Sequence changes at the interface of a nanobody with a peptidase S24/S26 domain-containing protein

The target is a peptidase S24/S26A/S26B/S26C domain-containing protein, and the binder is a nanobody of 118 residues. A structure prediction model generates both the structures and the binding outcomes described here; nothing is measured. Residues are numbered sequentially along each chain as shown.

Target sequence: MSDLDTPQEIFNTNCSTNSEPFALQNLGKYMIPEFSENCIVIIDPSMKIHNHAYTVVRYDMEIYFRQYIERGSRKFLICLNTQYDDIELKGEFTVVGCVIQQKQRKQKPLHYYHLNTSTKEMSFSASGTLKNNKEKQL

Starting nanobody sequence: QVQLVETGGGLVQAGGSLRLSCATSGFPLSPLVMGWYRQAPGKERELVASISTGGRTNYADSVKGRFTISRDNAKNTISLEMNSLKPDDTAVYYCNIGKFGGLALLNWGQGTQVTVSS

A model of the two together, with the target as the first chain:
């Protein structure tokens, strides 16, 4: 067994002072098909940004809802909707938070973070999943 | 959770003035745009005024020249000076952060009632 799988990024959720999860409505089409127009996203400001995270970021006096991608030392904000251009982060940026859940009208929430009950470690999945076995950390 | 607290409403006669205040907390960044909204009974919530971190303002046509929005970024507060009030201004007034990056905050405060008697 020499398969050296790179593990999913493992990280702790942190509670920062006065920073609790909050809800935003997605009004744009930049993140379809994963995030449809008018879906609700739950943003956790205490979640540290990590590769592949869905995130809200301030950069160059603008705010973006994008997927954060690292390619070597270079960092990008990626639109899931391929009709729009990606943005390379070439300087200071500020993380508002990471998306931990989404909810569409009349549907159960989809979760992006899963708690491993054996190791107590949180992992990320880029495809939202229903809660169907163990409780997930919000 | 993001919290928004509106104060300063009340009952006032037509032609009178009120000053509303809004305190925000729990948002990790200073919002680029903040605004005042109002909702009269049976009507949808509408934008009344907005202000950017740089101080640029926008007003609904119905309030231009009568209302003034202002912002104190250090205190995370905005205010709405309302002059020459009309019965049509009667509504619950709410503050919120403006749309940003194709997103809108769903959290709202309780609002503050403004009632303008004729």
């Amino acid at each position: 067994m020499s398969d050296l799988d790179t593990p999913q990024e493992i990280f702790n959720t942190n509670c920062s002072t006065n920073s609790e999860p909050f809800a935003l409505q997605n009004l744009g089409k930049y993140m379809i098909p994963e995030f449809s127009e008018n879906c609700i996203v739950i943003i956790d400001p205490s979640m540290k940004i990590h590769n592949h995270a869905y995130t809200v970021v301030r950069y160059d006096m603008e705010i973006y809802f994008r997927q954060y991608i690292e390619r070597g030392s270079r960092k990008f904000l990626i639109c899931l909707n391929t009709q729009y251009d990606d943005i390379e982060l070439k300087g200071e940026f500020t993380v508002v938070g990471c998306v931990i859940q989404q909810k569409q009208r009349k549907q159960k929430p989809l979760h992006y973070y899963h708690l491993n009950t054996s190791t107590k470690e949180m992992s990320f999945s880029a495809s939202g999943t229903l809660k169907n076995n163990k409780e997930k950390q919000l | 959770q993001v919290q928004l607290v509106e104060t300063g409403g009340g009952l006032v006669q037509a032609g009178g003035s009120l000053r509303l205040s809004c305190a925000t907390s729990g948002f990790p960044l200073s919002p680029l745009v903040m605004g005042w909204y109002r909702q009269a009974p049976g009507k949808e919530r509408e934008l009344v005024a907005s202000i950017s971190t740089g101080g640029r303002t926008n007003y609904a046509d119905s309030v231009k020249g009568r209302f003034t929005i202002s912002r104190d970024n250090a205190k995370n507060t905005i205010s709405l000076e309302m002059n020459s009030l009309k019965p049509d201004d009667t509504a619950v007034y709410y503050c919120n952060i403006g749309k940003f990056g194709g997103l809108a905050l769903l959290n709202w405060g309780q609002g503050t009632q403004v009632t303008v008697s004729s």

In the starting design, the predicted interface consists mainly of CDR1 and CDR3. The CDR3 backbone pairs with a target strand and the loop after it: binder Leu106 hydrogen-bonds with target Ala23, Ala104 with Gln25, and Gly102 with Leu27 and Gly28. Around this pairing, binder Phe100, Leu103, Leu105 and Leu106 cover a greasy surface that includes target Leu24, Val56, Ile63 and Phe65. In CDR1, binder Phe27 and Pro28 rest against target Phe22, while Leu29 and Leu32 lie along Arg58. Each variant below is built on the running best and compared with it.

The first variant carries L106A, near the end of CDR3. Assessed L106A; the binder is predicted to outperform the running best by a wide margin. Leu106 contacts target Ala23, Leu24, Gln25 and Ile40, whereas Ala106 makes only light contact there. The whole pose shifts: binder Gly101 gains a backbone hydrogen bond with target Ile63, and Trp108 gains one to Gln25, while CDR1 loses its contacts with Phe22. The smaller side chain possibly lets the binder settle differently. L106A is carried forward.

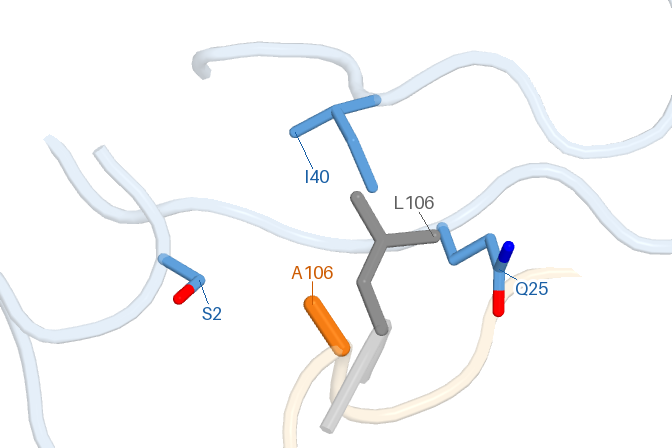
Close-up of L106A with the old binder laid onto the new pose, the old side chain in gray, the new one in orange, and target residues Ser2, Gln25 and Ile40 in blue. Only one of the repeated predictions is pictured each time, with dashes for its possible hydrogen bonds; the text follows the consensus of the predictions, so the two can differ.

The next variant combines V33D in CDR1 with F100R in CDR3. It seems that the V33D and F100R variant binds the target far less strongly than the running best, by prediction. Asp33 forms a salt bridge with target Arg58, where Val33 had no steady contact. Arg100, however, gives up the contacts of Phe100 with target Leu24, Val56 and Ile63, and the backbone bond between binder Gly101 and Ile63 also disappears. The likely reason is that the new charge pair does not repay the lost hydrophobic contact, although the two mutations are not separated. Neither is kept.

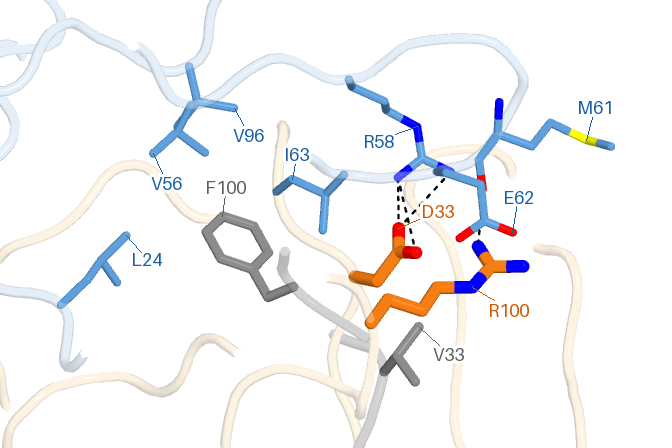
Close-up of V33D and F100R with target residues Leu24, Val56, Arg58, Met61, Glu62, Ile63 and Val96.

Three mutations come next: P31L and L32F in CDR1, and A104I in CDR3. The P31L, L32F and A104I variant's predicted affinity for the target increased. Leu31 now contacts target Val96, which Pro31 did not reach, and Phe32 lies against Phe22 and Val96. Ile104 keeps both the backbone bond with Gln25 and the contact with Leu27. The pose shifts again, so that binder Thr53 hydrogen-bonds to Arg58 while Phe100 loses its hold on Leu24 and Ile63. Added hydrophobic surface in CDR1 probably helps, but the share of each mutation is unknown. All three are carried forward.

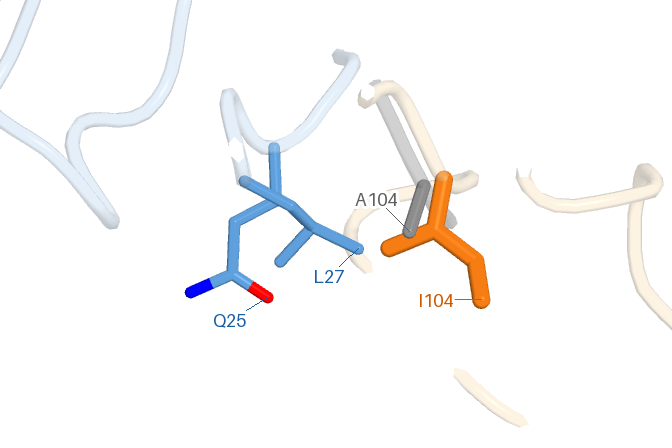
Close-up of A104I with target residues Gln25 and Leu27.

The following variant changes two neighbors in CDR3, K99P and F100K. What K99P and F100K do together, basically, is leave predicted binding about as it was. Lys99 contacts target Leu27, and Pro99 does not. Phe100, which by now only brushes Glu62 and Ile63, becomes a lysine that forms a salt bridge with Glu62. The gain at one position may offset the loss at the other. The running best stays unchanged.

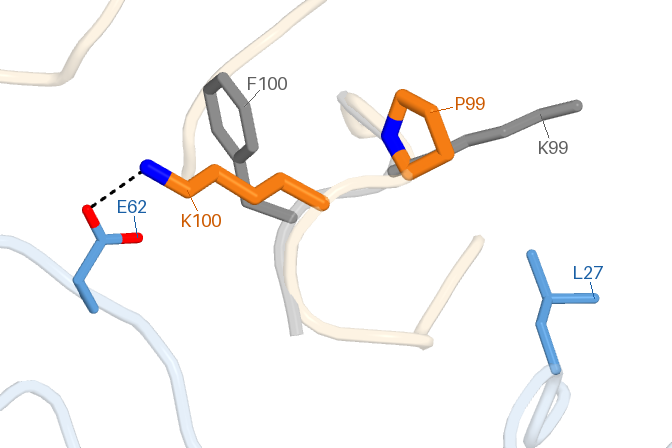
Close-up of K99P and F100K with target residues Leu27 and Glu62.

I97V and L105R, both in CDR3, are tried together. Assessed I97V and L105R; the binder is predicted to underperform the running best by a wide margin. Ile97 touches target Leu24 only lightly, while Leu105 sits firmly against it. The model places neither replacement with confidence, so there are no reliable new contacts to describe. A charged arginine is probably a poor substitute for leucine beside Leu24, but the pair does not isolate that effect. Both mutations are dropped.

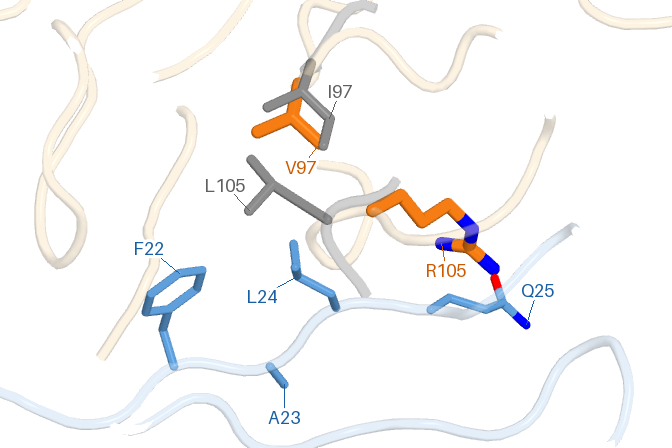
Close-up of I97V and L105R, the variant laid onto the earlier design's pose, with target residues Phe22, Ala23, Leu24 and Gln25.

Another triple variant joins P28S in CDR1 with G102S and I104G in CDR3. It seems that the P28S, G102S and I104G variant binds the target less strongly than the running best, as modelled. Ser28 loses the contact of Pro28 with target Phe22. Ser102 keeps the backbone bond with Leu27 and reaches Tyr30, but the bond with Gly28 is gone. Gly104 still pairs with Gln25 yet no longer covers Leu27. Lost hydrophobic contact at positions 28 and 104 plausibly contributes. The running best stands.

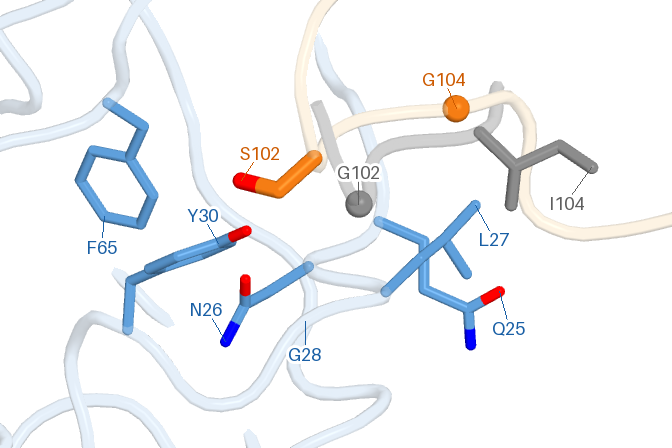
Close-up of G102S and I104G with target residues Gln25, Asn26, Leu27, Gly28, Tyr30 and Phe65.

V33D and F100R now return, on a background that includes Leu31, Phe32 and Ile104. The V33D and F100R variant's predicted affinity for the target increased. Arg100 forms a salt bridge with target Glu62, while Asp33 only brushes Arg58. In the earlier test, Phe100 had firm hydrophobic contacts to lose; here it barely meets Glu62 and Ile63, so the exchange probably costs less. F100K made a similar salt bridge without a predicted gain, but alongside K99P, and the contribution of V33D is not isolated. Both mutations are carried forward.

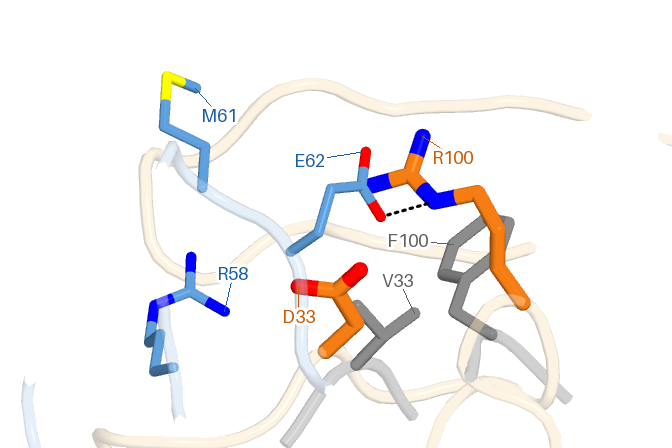
Close-up of V33D and F100R with target residues Arg58, Met61 and Glu62.

I104L exchanges one branched hydrophobic side chain in CDR3 for another. What I104L does, basically, is leave predicted binding about as it was. Leu104 keeps the backbone hydrogen bond with target Gln25 and the contact with Leu27, exactly as Ile104 does. The two side chains are equal in size and similarly greasy, which likely explains the result. Ile104 remains.

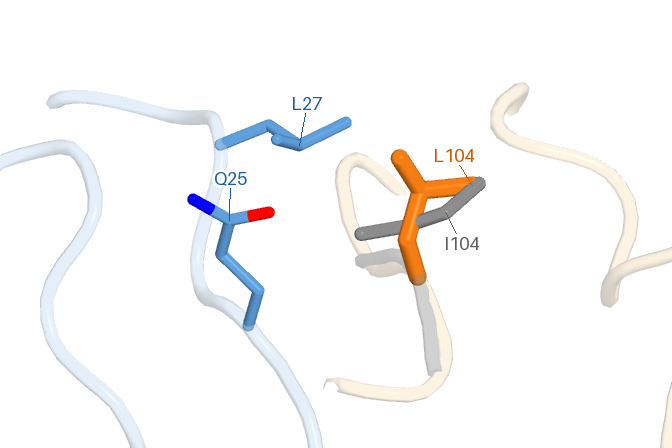
Close-up of I104L with target residues Gln25 and Leu27.

The next variant holds L29I and F32A in CDR1 and I97S in CDR3. Assessed L29I, F32A and I97S; the binder is predicted to underperform the running best by a wide margin. Phe32 contacts target Phe22, Ile63 and Val96, and Ala32 reaches none of them. Binder Pro28 also leaves Phe22, and Ser97 loses a light touch on Leu24. Position 29 has no steady contact either way. Loss of the aromatic ring is the most visible change, though the mutations are not separated. None is kept.

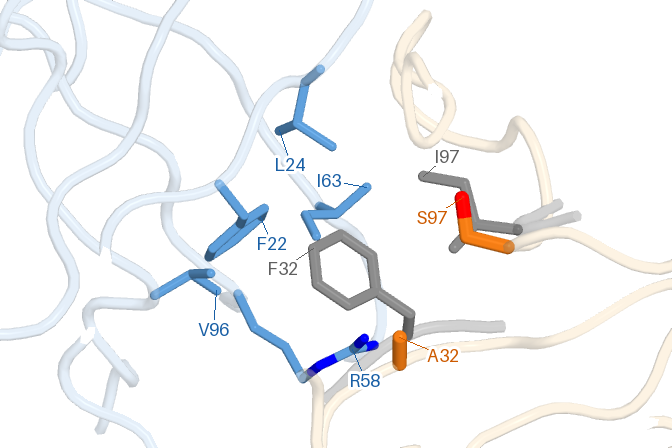
Close-up of F32A and I97S with target residues Phe22, Leu24, Arg58, Ile63 and Val96.

G102L puts a large side chain on a CDR3 glycine. It seems that the G102L variant binds the target about as strongly as the running best, by prediction. The backbone bond with target Leu27 remains, and Leu102 adds contacts with Leu27, Gly28 and Tyr30. The contacts do not show why this extra surface brings no gain. Gly102 stays.

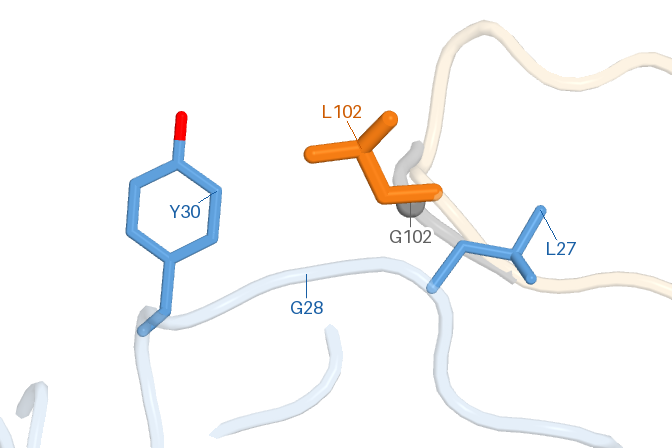
Close-up of G102L with target residues Leu27, Gly28 and Tyr30.

G102M tests a longer, more flexible side chain at the same position. The G102M variant's predicted affinity for the target was maintained, near enough. Met102 keeps the backbone bond with target Leu27 and adds contact with Leu27 and Gly28. As with leucine, the added contact seems to count for little. Gly102 stays again.

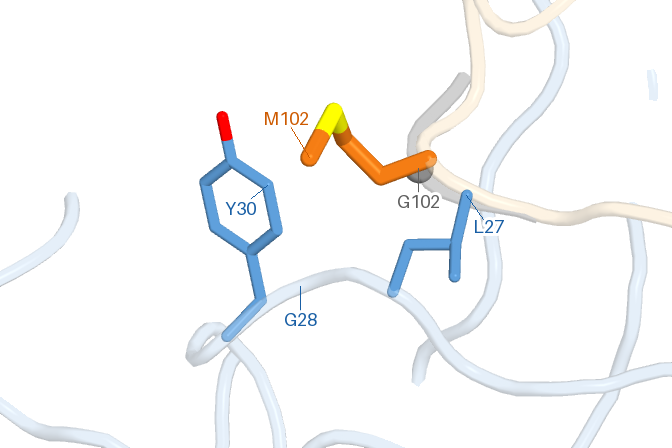
Close-up of G102M with target residues Leu27, Gly28 and Tyr30.

F32E replaces the CDR1 aromatic ring with a negative charge. What F32E does, basically, is reduce predicted binding. Phe32 lies against target Phe22, Ile63 and Val96; Glu32 only grazes Val96, and the hydrogen bond from binder Thr53 to Arg58 is lost as well. A charged side chain is probably ill suited to this hydrophobic patch. Here the mutation stands alone, so the drop belongs to it. Phe32 is retained.

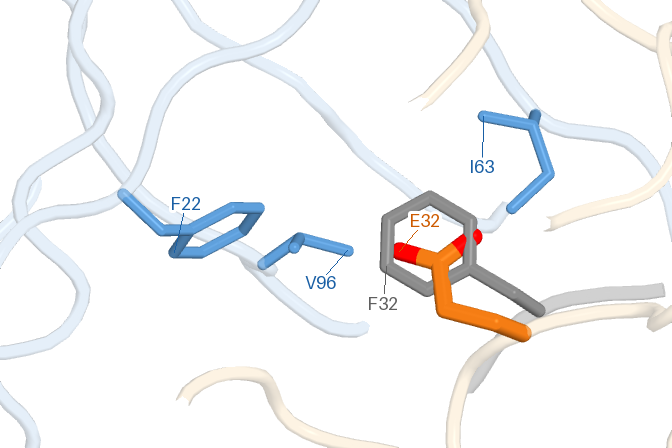
Close-up of F32E with target residues Phe22, Ile63 and Val96.

T53K in CDR2 is paired with G101L in CDR3. Assessed T53K and G101L; the binder is predicted to underperform the running best. Thr53 hydrogen-bonds to target Arg58, whereas Lys53 brings a second positive charge close to it. Leu101 gains contacts with Glu62 and Ile63. Repulsion between like charges may outweigh that gain, but the pair leaves the cause open. Both mutations are dropped.

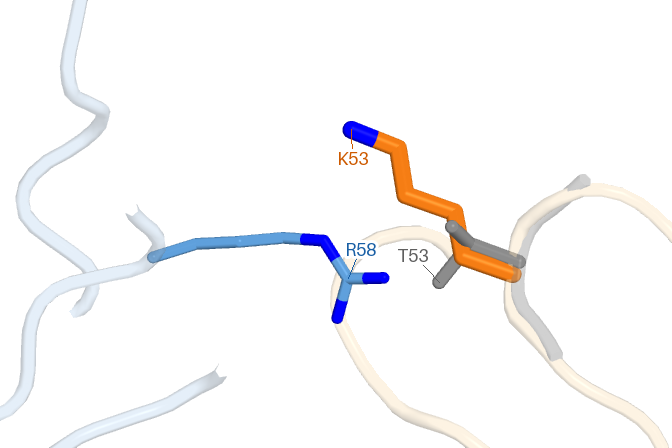
Close-up of T53K with target residue Arg58.

L31V in CDR1 is combined with L105F in CDR3. It seems that the L31V and L105F variant binds the target far less strongly than the running best, as predicted. Val31 still contacts target Val96 and gains a backbone hydrogen bond to Arg58, while Phe105 keeps Leu24 and adds Phe22. Binder Phe27 and Pro28 leave Phe22, and Val2 moves onto it. These contacts do not account for so large a drop. The running best is unchanged.

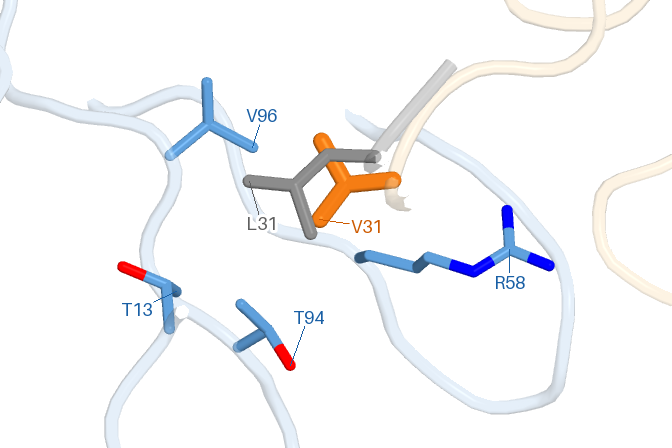
Close-up of L31V with target residues Thr13, Arg58, Thr94 and Val96.

G26L alters a glycine at the start of CDR1. The G26L variant's predicted affinity for the target decreased. Gly26 lightly touches target Phe22, and Leu26 has no steady contact. Binder Phe27 and Pro28 lose Phe22, with Val2 taking their place. The bulkier side chain may disturb this end of the loop. Gly26 is retained.

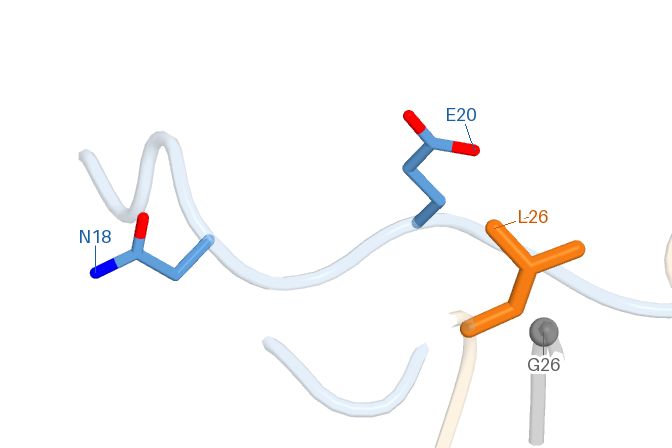
Close-up of G26L with target residues Asn18 and Glu20.

The overall best is therefore the design that carries P31L, L32F, V33D, F100R, A104I and L106A, and it is predicted to bind far better than the starting design.

Final nanobody sequence: QVQLVETGGGLVQAGGSLRLSCATSGFPLSLFDMGWYRQAPGKERELVASISTGGRTNYADSVKGRFTISRDNAKNTISLEMNSLKPDDTAVYYCNIGKRGGLILANWGQGTQVTVSS

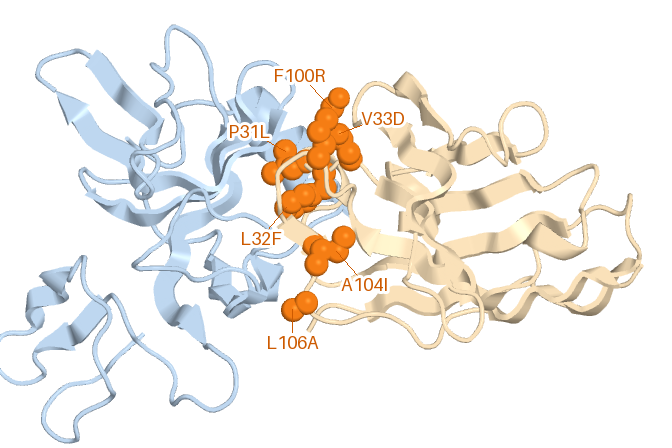
The whole final complex, with the target in pale blue, the binder in pale orange, and the side chains that differ from the start as orange spheres.

For this target, the predictions favor a CDR3 whose backbone pairs with Ala23, Gln25 and Leu27, flanked by hydrophobic side chains. Position 32 calls for a large aromatic side chain against Phe22, Ile63 and Val96; glutamate alone weakens predicted binding, and alanine does no better within its group. At position 104, isoleucine and leucine serve equally well, and glycine appears only in a weaker combination. Leu105 is best left alone, since arginine and phenylalanine both occur in much weaker pairs. Position 106 favors a small alanine over leucine. A positive charge at position 100 can pair with Glu62, but it pays only in some backgrounds. Near Arg58, the hydrogen-bonding Thr53 looks safer than a lysine, with the doubt that G101L came along. Position 102 tolerates leucine or methionine without benefit, and Gly26 should stay small.